The target is an EthD domain-containing protein from Pseudomonadota: MATLIVSYPVSEGATFDRDYYLSRHIPLAQSAWGQFGLQAAEVLFPAAGQQPLAAMVIMRFADQANIDDALASPGTAEVVADVTNFTNLAPVIFRAND

The starting binder is a nanobody: EVQLVESGGGLVKPGGSLRLSCAASGFRFSLWAMAWFRQAPGKEREFVSAISNSGDTEYVDSVKGRFTISRDNAKNSLYLQMNSLRAEDTAVYYCAAGPEPSWNDNFYHYWGQGTLVTVSS

Structure prediction before any mutation:
């Protein structure tokens, strides 16, 4: 099992449209990466107060090769380009084994 | 239309320095990891250096301490400062953009046409 985490570290002047992220961006990513064994996506928002991240998503894949294929696929350019539609923050990618 | 245009290549003697530039347009540069690859005549394209969207850098061992990758997101530009050049650094150098830094060229979605660096006495 392999995990791709995309997080949005907070910076000055941060904006993050949670509704767009959930209703448009996450479905775009699921559509782009589902063919590469994306099994689950869990979105987390900060509970209260000032926090280091504006949002994160935990995406489960069968293995690291599936993540490689997903990130190399043509659809990934569209996923990255969509970021400006919901945030002025830069995403940080973290890849993990579990 | 996405474009990556390399410049700054040329002929230099061993021990010399060059600074490569890559001008990017047609996409949001600040969201992408950027990399330099090189291809010597008759050889496969190989990884040189990468820089994440947040500025973290990676280098192939043969260039560590001699080459410095940097980016200027305000100018949509990627740079490679090459010092202490050796004949083995002779190659066409390519600028590339991808979602994360990787040594695997398959992860890069956009590529420049390259700039030639020749290190020769």
């Amino acid at each position: 099992m392999a995990t791709l985490i995309v997080s949005y570290p907070v910076s000055e002047g941060a904006t993050f449209d949670r509704d767009y992220y959930l209703s448009r961006h996450i479905p775009l990513a699921q559509s782009a990466w589902g063919q590469f064994g994306l099994q689950a996506a869990e979105v987390l928002f900060p509970a209260a107060g000032q926090q280091p991240l504006a949002a994160m998503v935990i995406m489960r894949f069968a293995d690291q090769a599936n993540i490689d294929d997903a990130l190399a696929s043509p659809g990934t350019a569209e996923v990255v380009a969509d970021v400006t539609n919901f945030t002025n923050l830069a995403p940080v990618i973290f890849r993990a084994n579990d | 239309e996405v474009q990556l245009v390399e410049s700054g290549g040329g002929l230099v003697k061993p021990g010399g320095s060059l600074r490569l530039s890559c001008a990017a347009s047609g996409f949001r540069f600040s969201l992408w990891a950027m990399a330099w690859f090189r291809q010597a005549p008759g050889k496969e394209r190989e990884f040189v250096s990468a820089i994440s969207n947040s500025g973290d850098t990676e280098y192939v061992d043969s260039v560590k301490g001699r080459f410095t990758i940097s980016r200027d997101n305000a100018k949509n530009s990627l740079y490679l400062q090459m010092n202490s050049l050796r004949a083995e650094d002779t190659a066409v150098y390519y600028c590339a953009a991808g979602p994360e830094p990787s040594w695997n060229d398959n992860f890069y979605h956009y590529w420049g046409q390259g700039t030639l660096v020749t290190v020769s006495s």

The site is a largely helical patch running from target D68 to T84, plus a neighboring loop and strand. The nanobody's CDR1 loop lies over target A77, V80, V83 and T84, CDR2 reaches P91, and CDR3 meets D68, L71, A72, T76 and R95. Numbering is sequential along each chain, not by an antibody scheme.

Every structure and effect on binding here is computed rather than measured. Each mutant is built from and compared with the working design, the best version so far.

## F107→K

Binder F107 rests against target D68. Following F107→K, the target is predicted to be bound about as well as by the starting design. Lysine keeps the D68 contact, so the aromatic ring seems dispensable, but the positive charge brings no evident gain. F107 stays.

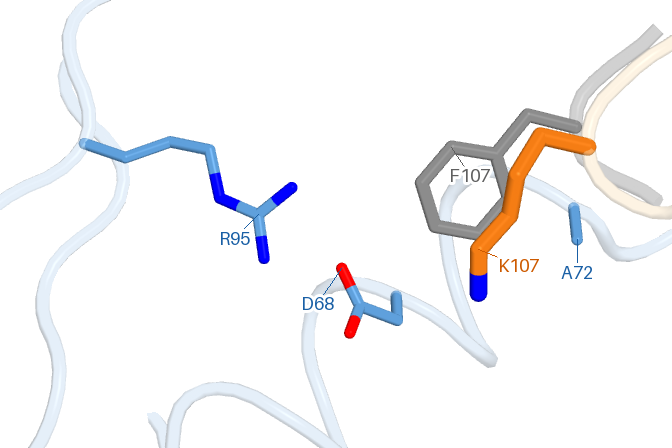
F107→K, with the old side chain in gray, the new one in orange, and target D68, A72 and R95 in blue. The close-ups each come from a single predicted structure, whose polar contacts are dashed; only those that persist from model to model count as bonds in the text.

## W32→Y

Binder W32 lies on target A77 and V80. With W32→Y, the binder ends up with weaker predicted binding. The mutant has no reliable pose to inspect, but tyrosine's smaller ring may cover this nonpolar patch less well. W32 stays.

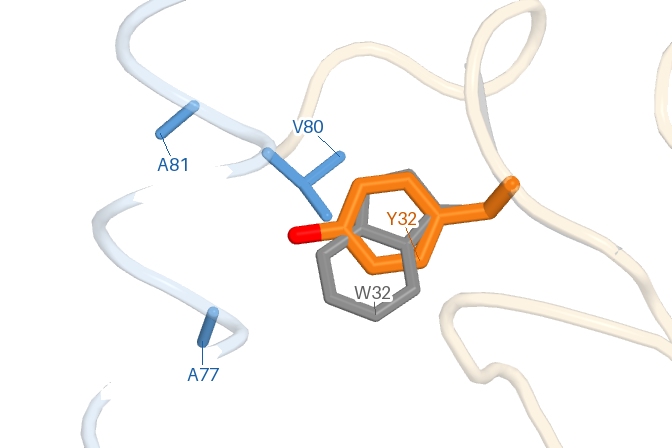
W32→Y, laid onto the earlier design's pose beside target A77, V80 and A81.

## N106→R

Binder N106 only grazes target A72. Introduce N106→R and what you get is a large improvement in predicted binding. Arginine settles against A72 and forms a salt bridge with target D69, although binder P99 loses touch with target L71. The long, positive side chain probably helps by reaching an acid that asparagine cannot. This becomes the working design.

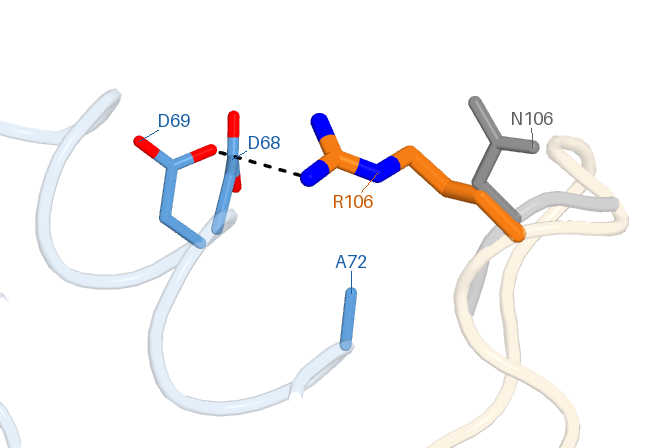
N106→R beside target D68, D69 and A72.

## E100→L and F107→N

Binder E100 forms a salt bridge with target R95, while binder F107 now touches target D68, L71 and A72. Following E100→L and F107→N, the target is expected to be bound far more weakly. No dependable pose emerges. Lost charge pairing, poorer packing or both could be responsible, and neither edit is kept.

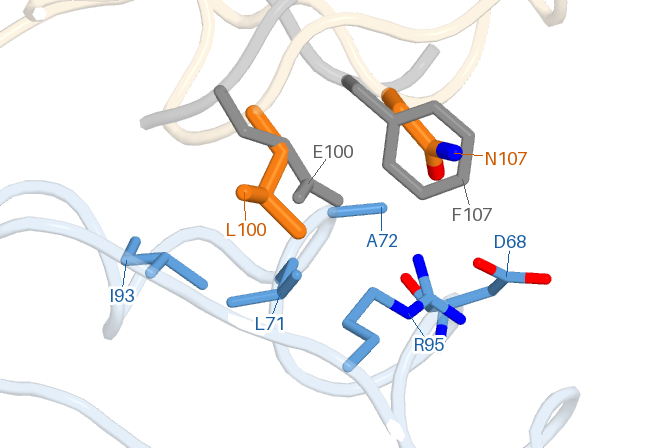
E100→L and F107→N with target D68, L71, A72, I93 and R95.

## H109→L

Binder H109 hydrogen-bonds to the backbone of target L71 and sits against T76 and A77. As for H109→L, the binder ends up binding far worse in the prediction. Its placement is uncertain, but a leucine side chain cannot make that hydrogen bond, which is a plausible cause. H109 stays.

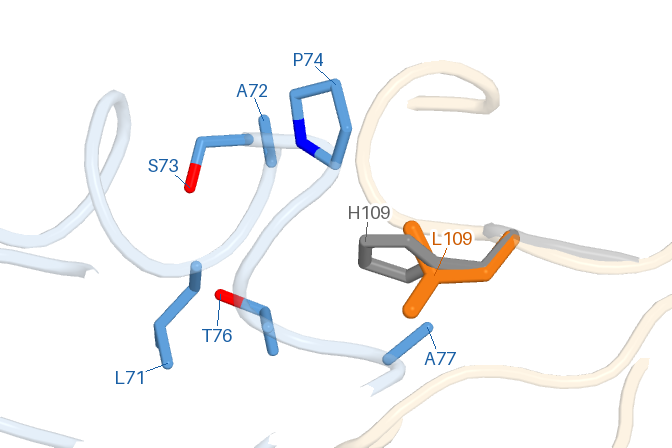
H109→L, laid onto the earlier design's pose near target L71, A72, T76 and A77.

## H109→Y

Tyrosine offers a larger, polar-tipped ring where binder H109 meets target L71, T76 and A77. Introduce H109→Y and you get a steep decline in predicted binding. There is no trustworthy pose, though tyrosine's hydroxyl may reach too far to replace histidine's bond to the backbone. The edit is dropped.

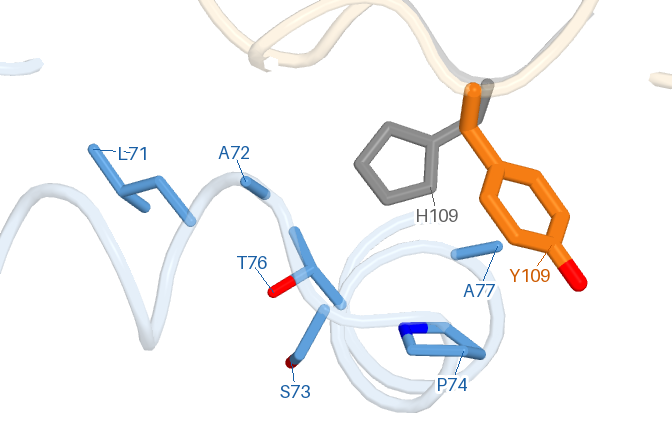
H109→Y near target L71, A72, T76 and A77.

## P99→V

Binder P99, in CDR3, touches target T76. Following P99→V, the target is predicted to be bound better than by the working design. Valine keeps T76 and adds target L71 and V80, suggesting that its branched side chain fills this hydrophobic spot more fully. Binder R28 also gains contact with target N88, including a hydrogen bond to its backbone. V99 is carried forward with R106.

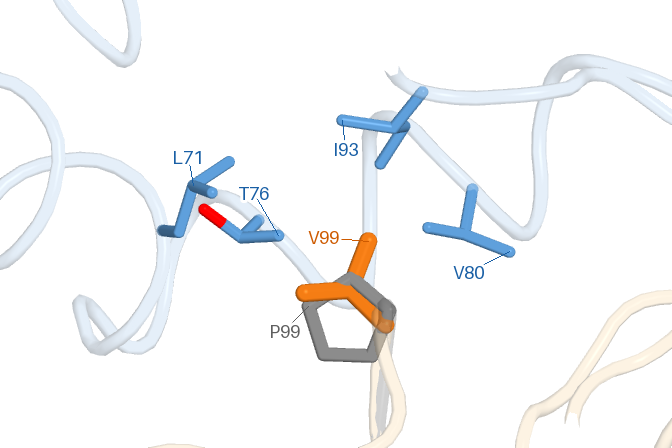
P99→V among target L71, T76, V80 and I93.

## R28→I

Binder R28, in CDR1, touches target T84 and N88 and hydrogen-bonds to the N88 backbone. With R28→I, the binder ends up with about the same predicted binding. Isoleucine holds only T84, and binder H109 loses target A77, so the N88 bond appears to matter little. R28 stays.

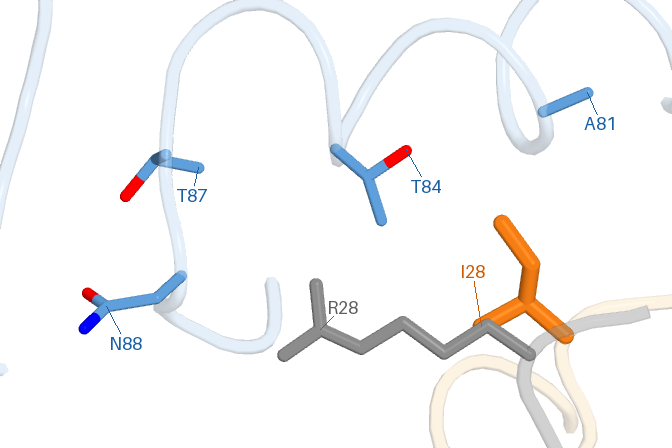
R28→I near target A81, T84, T87 and N88.

## E100→M

Binder E100 pairs its negative charge with target R95. Introduce E100→M and you get no real shift in modelled binding. The salt bridge disappears and methionine leans on target L71. Either the new packing offsets the loss, or the bridge contributes little, as is common for charge pairs exposed to water. E100 stays.

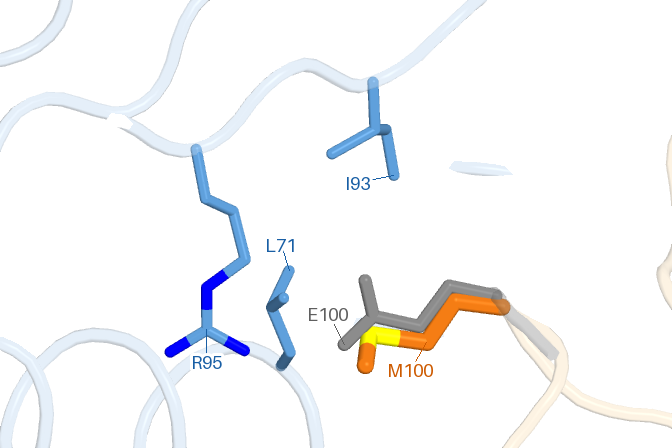
E100→M beside target L71, I93 and R95.

## H109→L alongside V99

With V99 in place, binder H109 bonds to the target's L71 backbone and touches A72, T76 and A77. Following H109→L, the target is again expected to be bound far worse. Leucine preserves the packing but not the hydrogen bond, which points to that bond as histidine's important contribution. Binder R28 also loses target N88, and binder R106 loses target A72. The working design is unchanged.

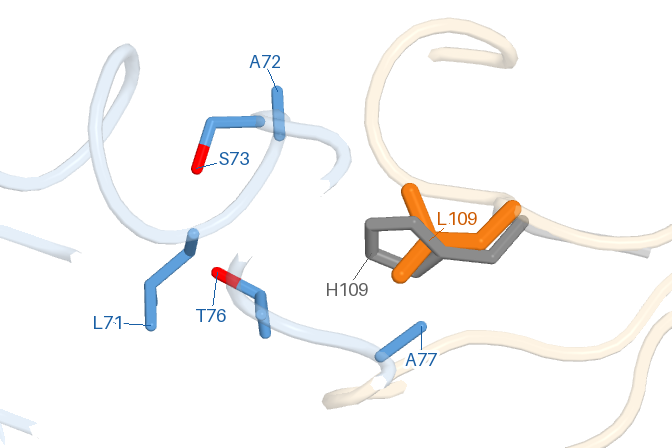
H109→L with target L71, A72, S73, T76 and A77.

## L31→V

Binder L31, in CDR1, nestles against target V83 and A90. As for L31→V, the binder ends up with poorer predicted binding. Valine only brushes target V80, V83 and T84, and is probably too short to fill the space. A new contact between binder Y110 and target A77 apparently fails to compensate. L31 stays.

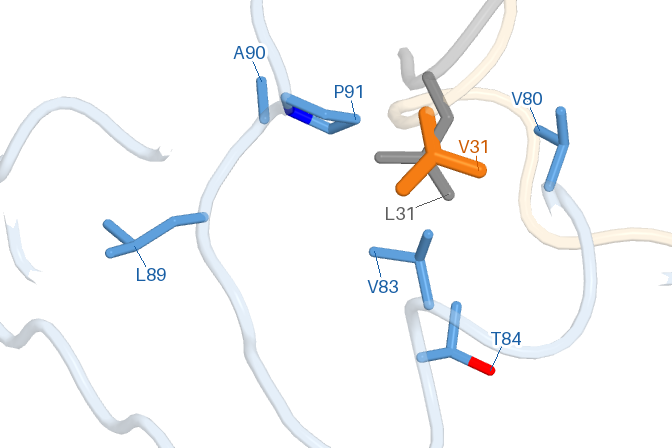
L31→V near target V80, V83, T84 and A90.

## R106→D

Binder R106 pairs with target D69 and rests on A72. Introduce R106→D and what you get is a large drop in computed binding. Aspartate makes no salt bridge and scarcely reaches A72. It also puts a negative charge near target D68 and D69, which likely repel it. R106 stays.

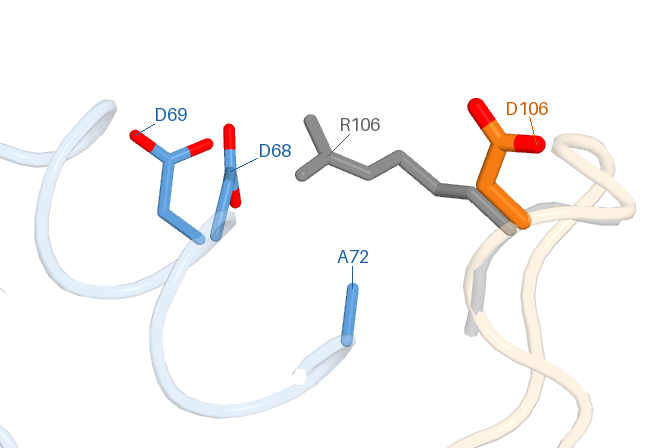
R106→D beside target D68, D69 and A72.

## V99→Q and R106→H

Binder V99 sits against target L71, T76 and V80, while binder R106 engages target D69 and A72. Following V99→Q and R106→H, the target is predicted to be bound far worse. The mutant cannot be placed reliably. Glutamine brings a polar group to a hydrophobic spot, and histidine is shorter than arginine and mostly neutral, so either could hurt. Both edits are dropped.

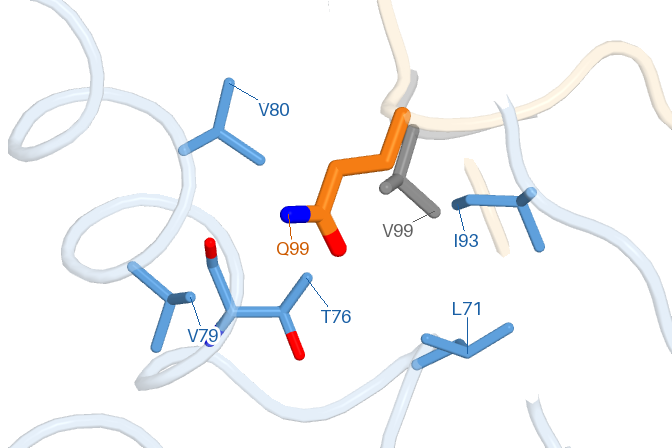
V99→Q, laid onto the earlier design's pose near target L71, T76, V80 and I93.

## N53→L

Binder N53, in CDR2, hydrogen-bonds to the backbone of target P91. With N53→L, the binder ends up binding about as well as before in the prediction. Leucine gives up the bond and only skims target A90 and P91, suggesting that not every backbone hydrogen bond carries much weight. N53 stays.

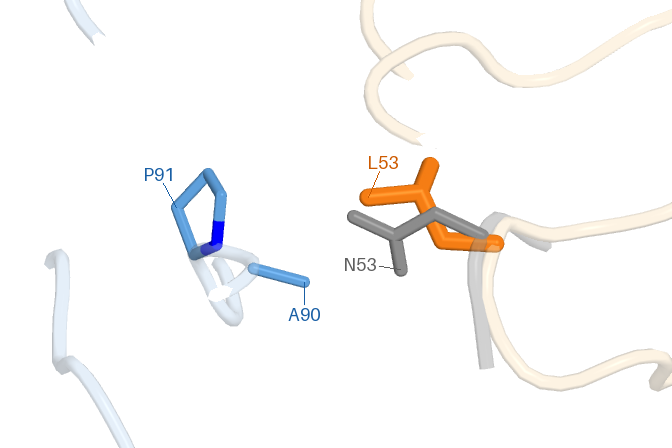
N53→L beside target A90 and P91.

## H109→N

Asparagine puts a small amide where binder H109 bonds to the target's L71 backbone and touches A72, T76 and A77. Introduce H109→N and you get a sharp decline in predicted binding. Only the A77 contact survives at this position, and binder R106 loses target A72. Asparagine can donate hydrogen bonds, but seems to lack the reach or shape needed here. H109 stays.

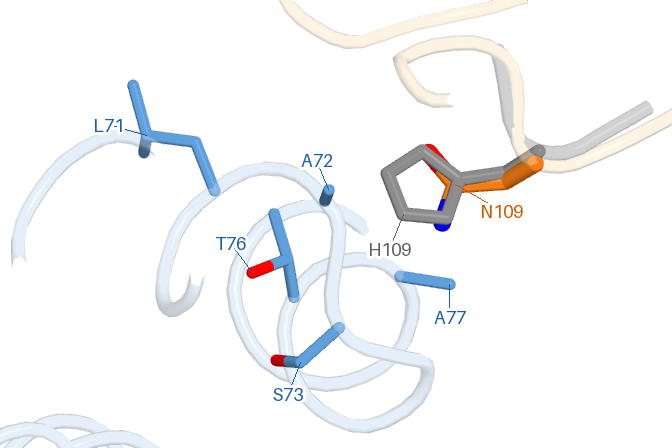
H109→N with target L71, A72, S73, T76 and A77.

## S30→R and F107→M

Binder S30, in CDR1, has no consistent target contact, while binder F107 lies on target D68, L71 and A72. Following S30→R and F107→M, the target is predicted to be bound far better, and both edits join the working design.

R30 lightly brushes target T84 and the loop from T87 to A90, and M107 keeps target D68 and A72. Binder V99 gains target I93, while binder R28 and R106 lose target N88 and A72, respectively. These contacts do not readily explain so large a gain, and neither edit can be credited alone.

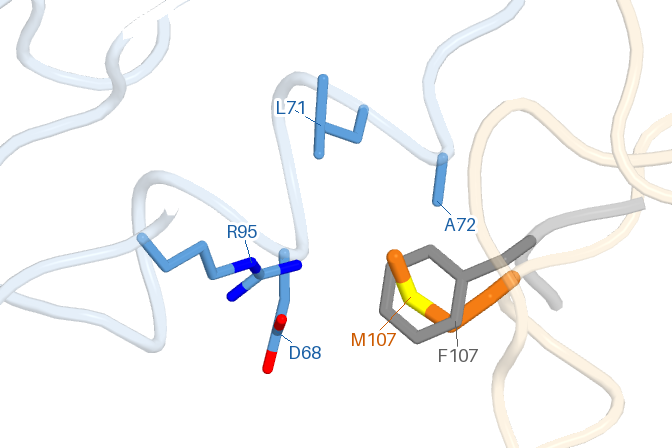
F107→M beside target D68, L71, A72 and R95.

## R106→Y

Binder R106 now meets the target only through its salt bridge with D69. As for R106→Y, the binder ends up with far weaker predicted binding. No convincing pose is available, but the result suggests that bulk cannot stand in for positive charge. R106 stays.

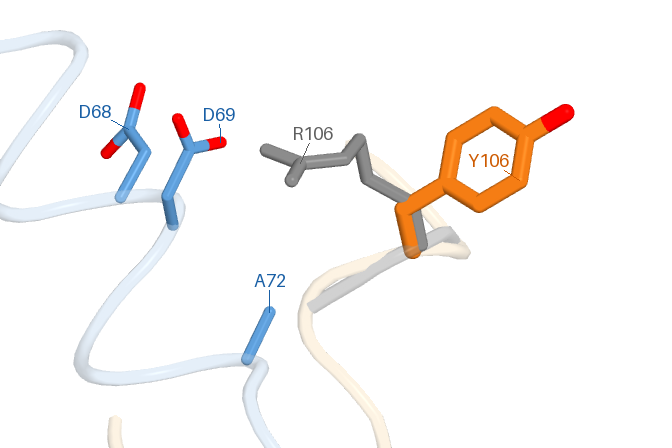
R106→Y, laid onto the earlier design's pose beside target D68, D69 and A72.

## R30→K and E100→L

Binder R30 skims target T84 and the loop from T87 to A90, and binder E100 pairs with target R95. Introduce R30→K and E100→L and what you get is a large decline in modelled binding.

K30 just grazes target N88. L100 trades the salt bridge for packing against target I93 and R95, and neighboring V99 loses target L71, T76 and I93. Branched leucine may disturb CDR3 where flexible methionine does not, but the lysine could also be responsible. Neither edit is kept.

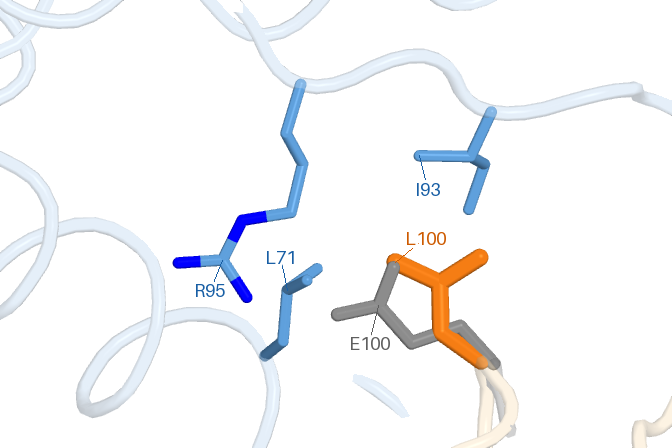
E100→L beside target L71, I93 and R95.

## The final design

The best design overall carries S30→R, P99→V, N106→R and F107→M. It is predicted to bind far better than the start, with a confidently modelled interface.

Its sequence is: EVQLVESGGGLVKPGGSLRLSCAASGFRFRLWAMAWFRQAPGKEREFVSAISNSGDTEYVDSVKGRFTISRDNAKNSLYLQMNSLRAEDTAVYYCAAGVEPSWNDRMYHYWGQGTLVTVSS

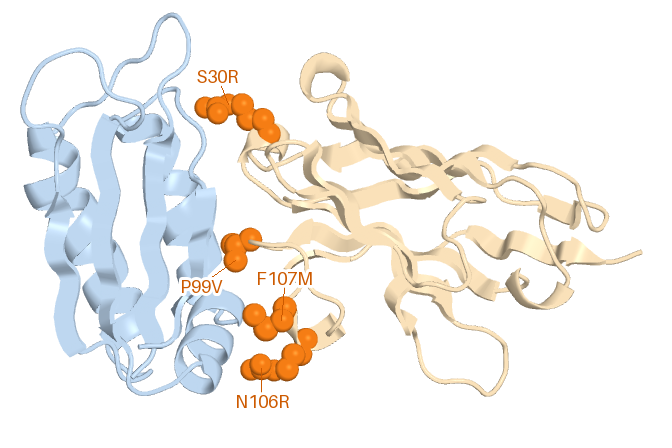
The whole final complex, with the target in pale blue, the binder in pale orange, and side chains that differ from the start as orange spheres.

## What this target wants

The predictions favor a CDR3 held by specific polar contacts: arginine at binder position 106 to pair with target D69, and histidine at 109 to hydrogen-bond to the target's L71 backbone. Asparagine, aspartate and tyrosine all fare far worse at 106, as do leucine, tyrosine and asparagine at 109.

They also favor hydrophobic side chains that fit the target's nonpolar surface. In the final design, binder V99 covers target L71, T76 and I93, binder L31 covers V80, V83 and A90, and binder W32 covers A77 and V80. Proline at 99, or shrinking to valine at 31 or tyrosine at 32, weakens predicted binding.

Binder R30 and M107 are favored as a pair, with their separate roles unresolved. There is more freedom at binder positions 28, 53, 100 and 107, where isoleucine, leucine, methionine and lysine, respectively, change little. The predictions argue against E100→L combined with either F107→N or R30→K, and against V99→Q combined with R106→H.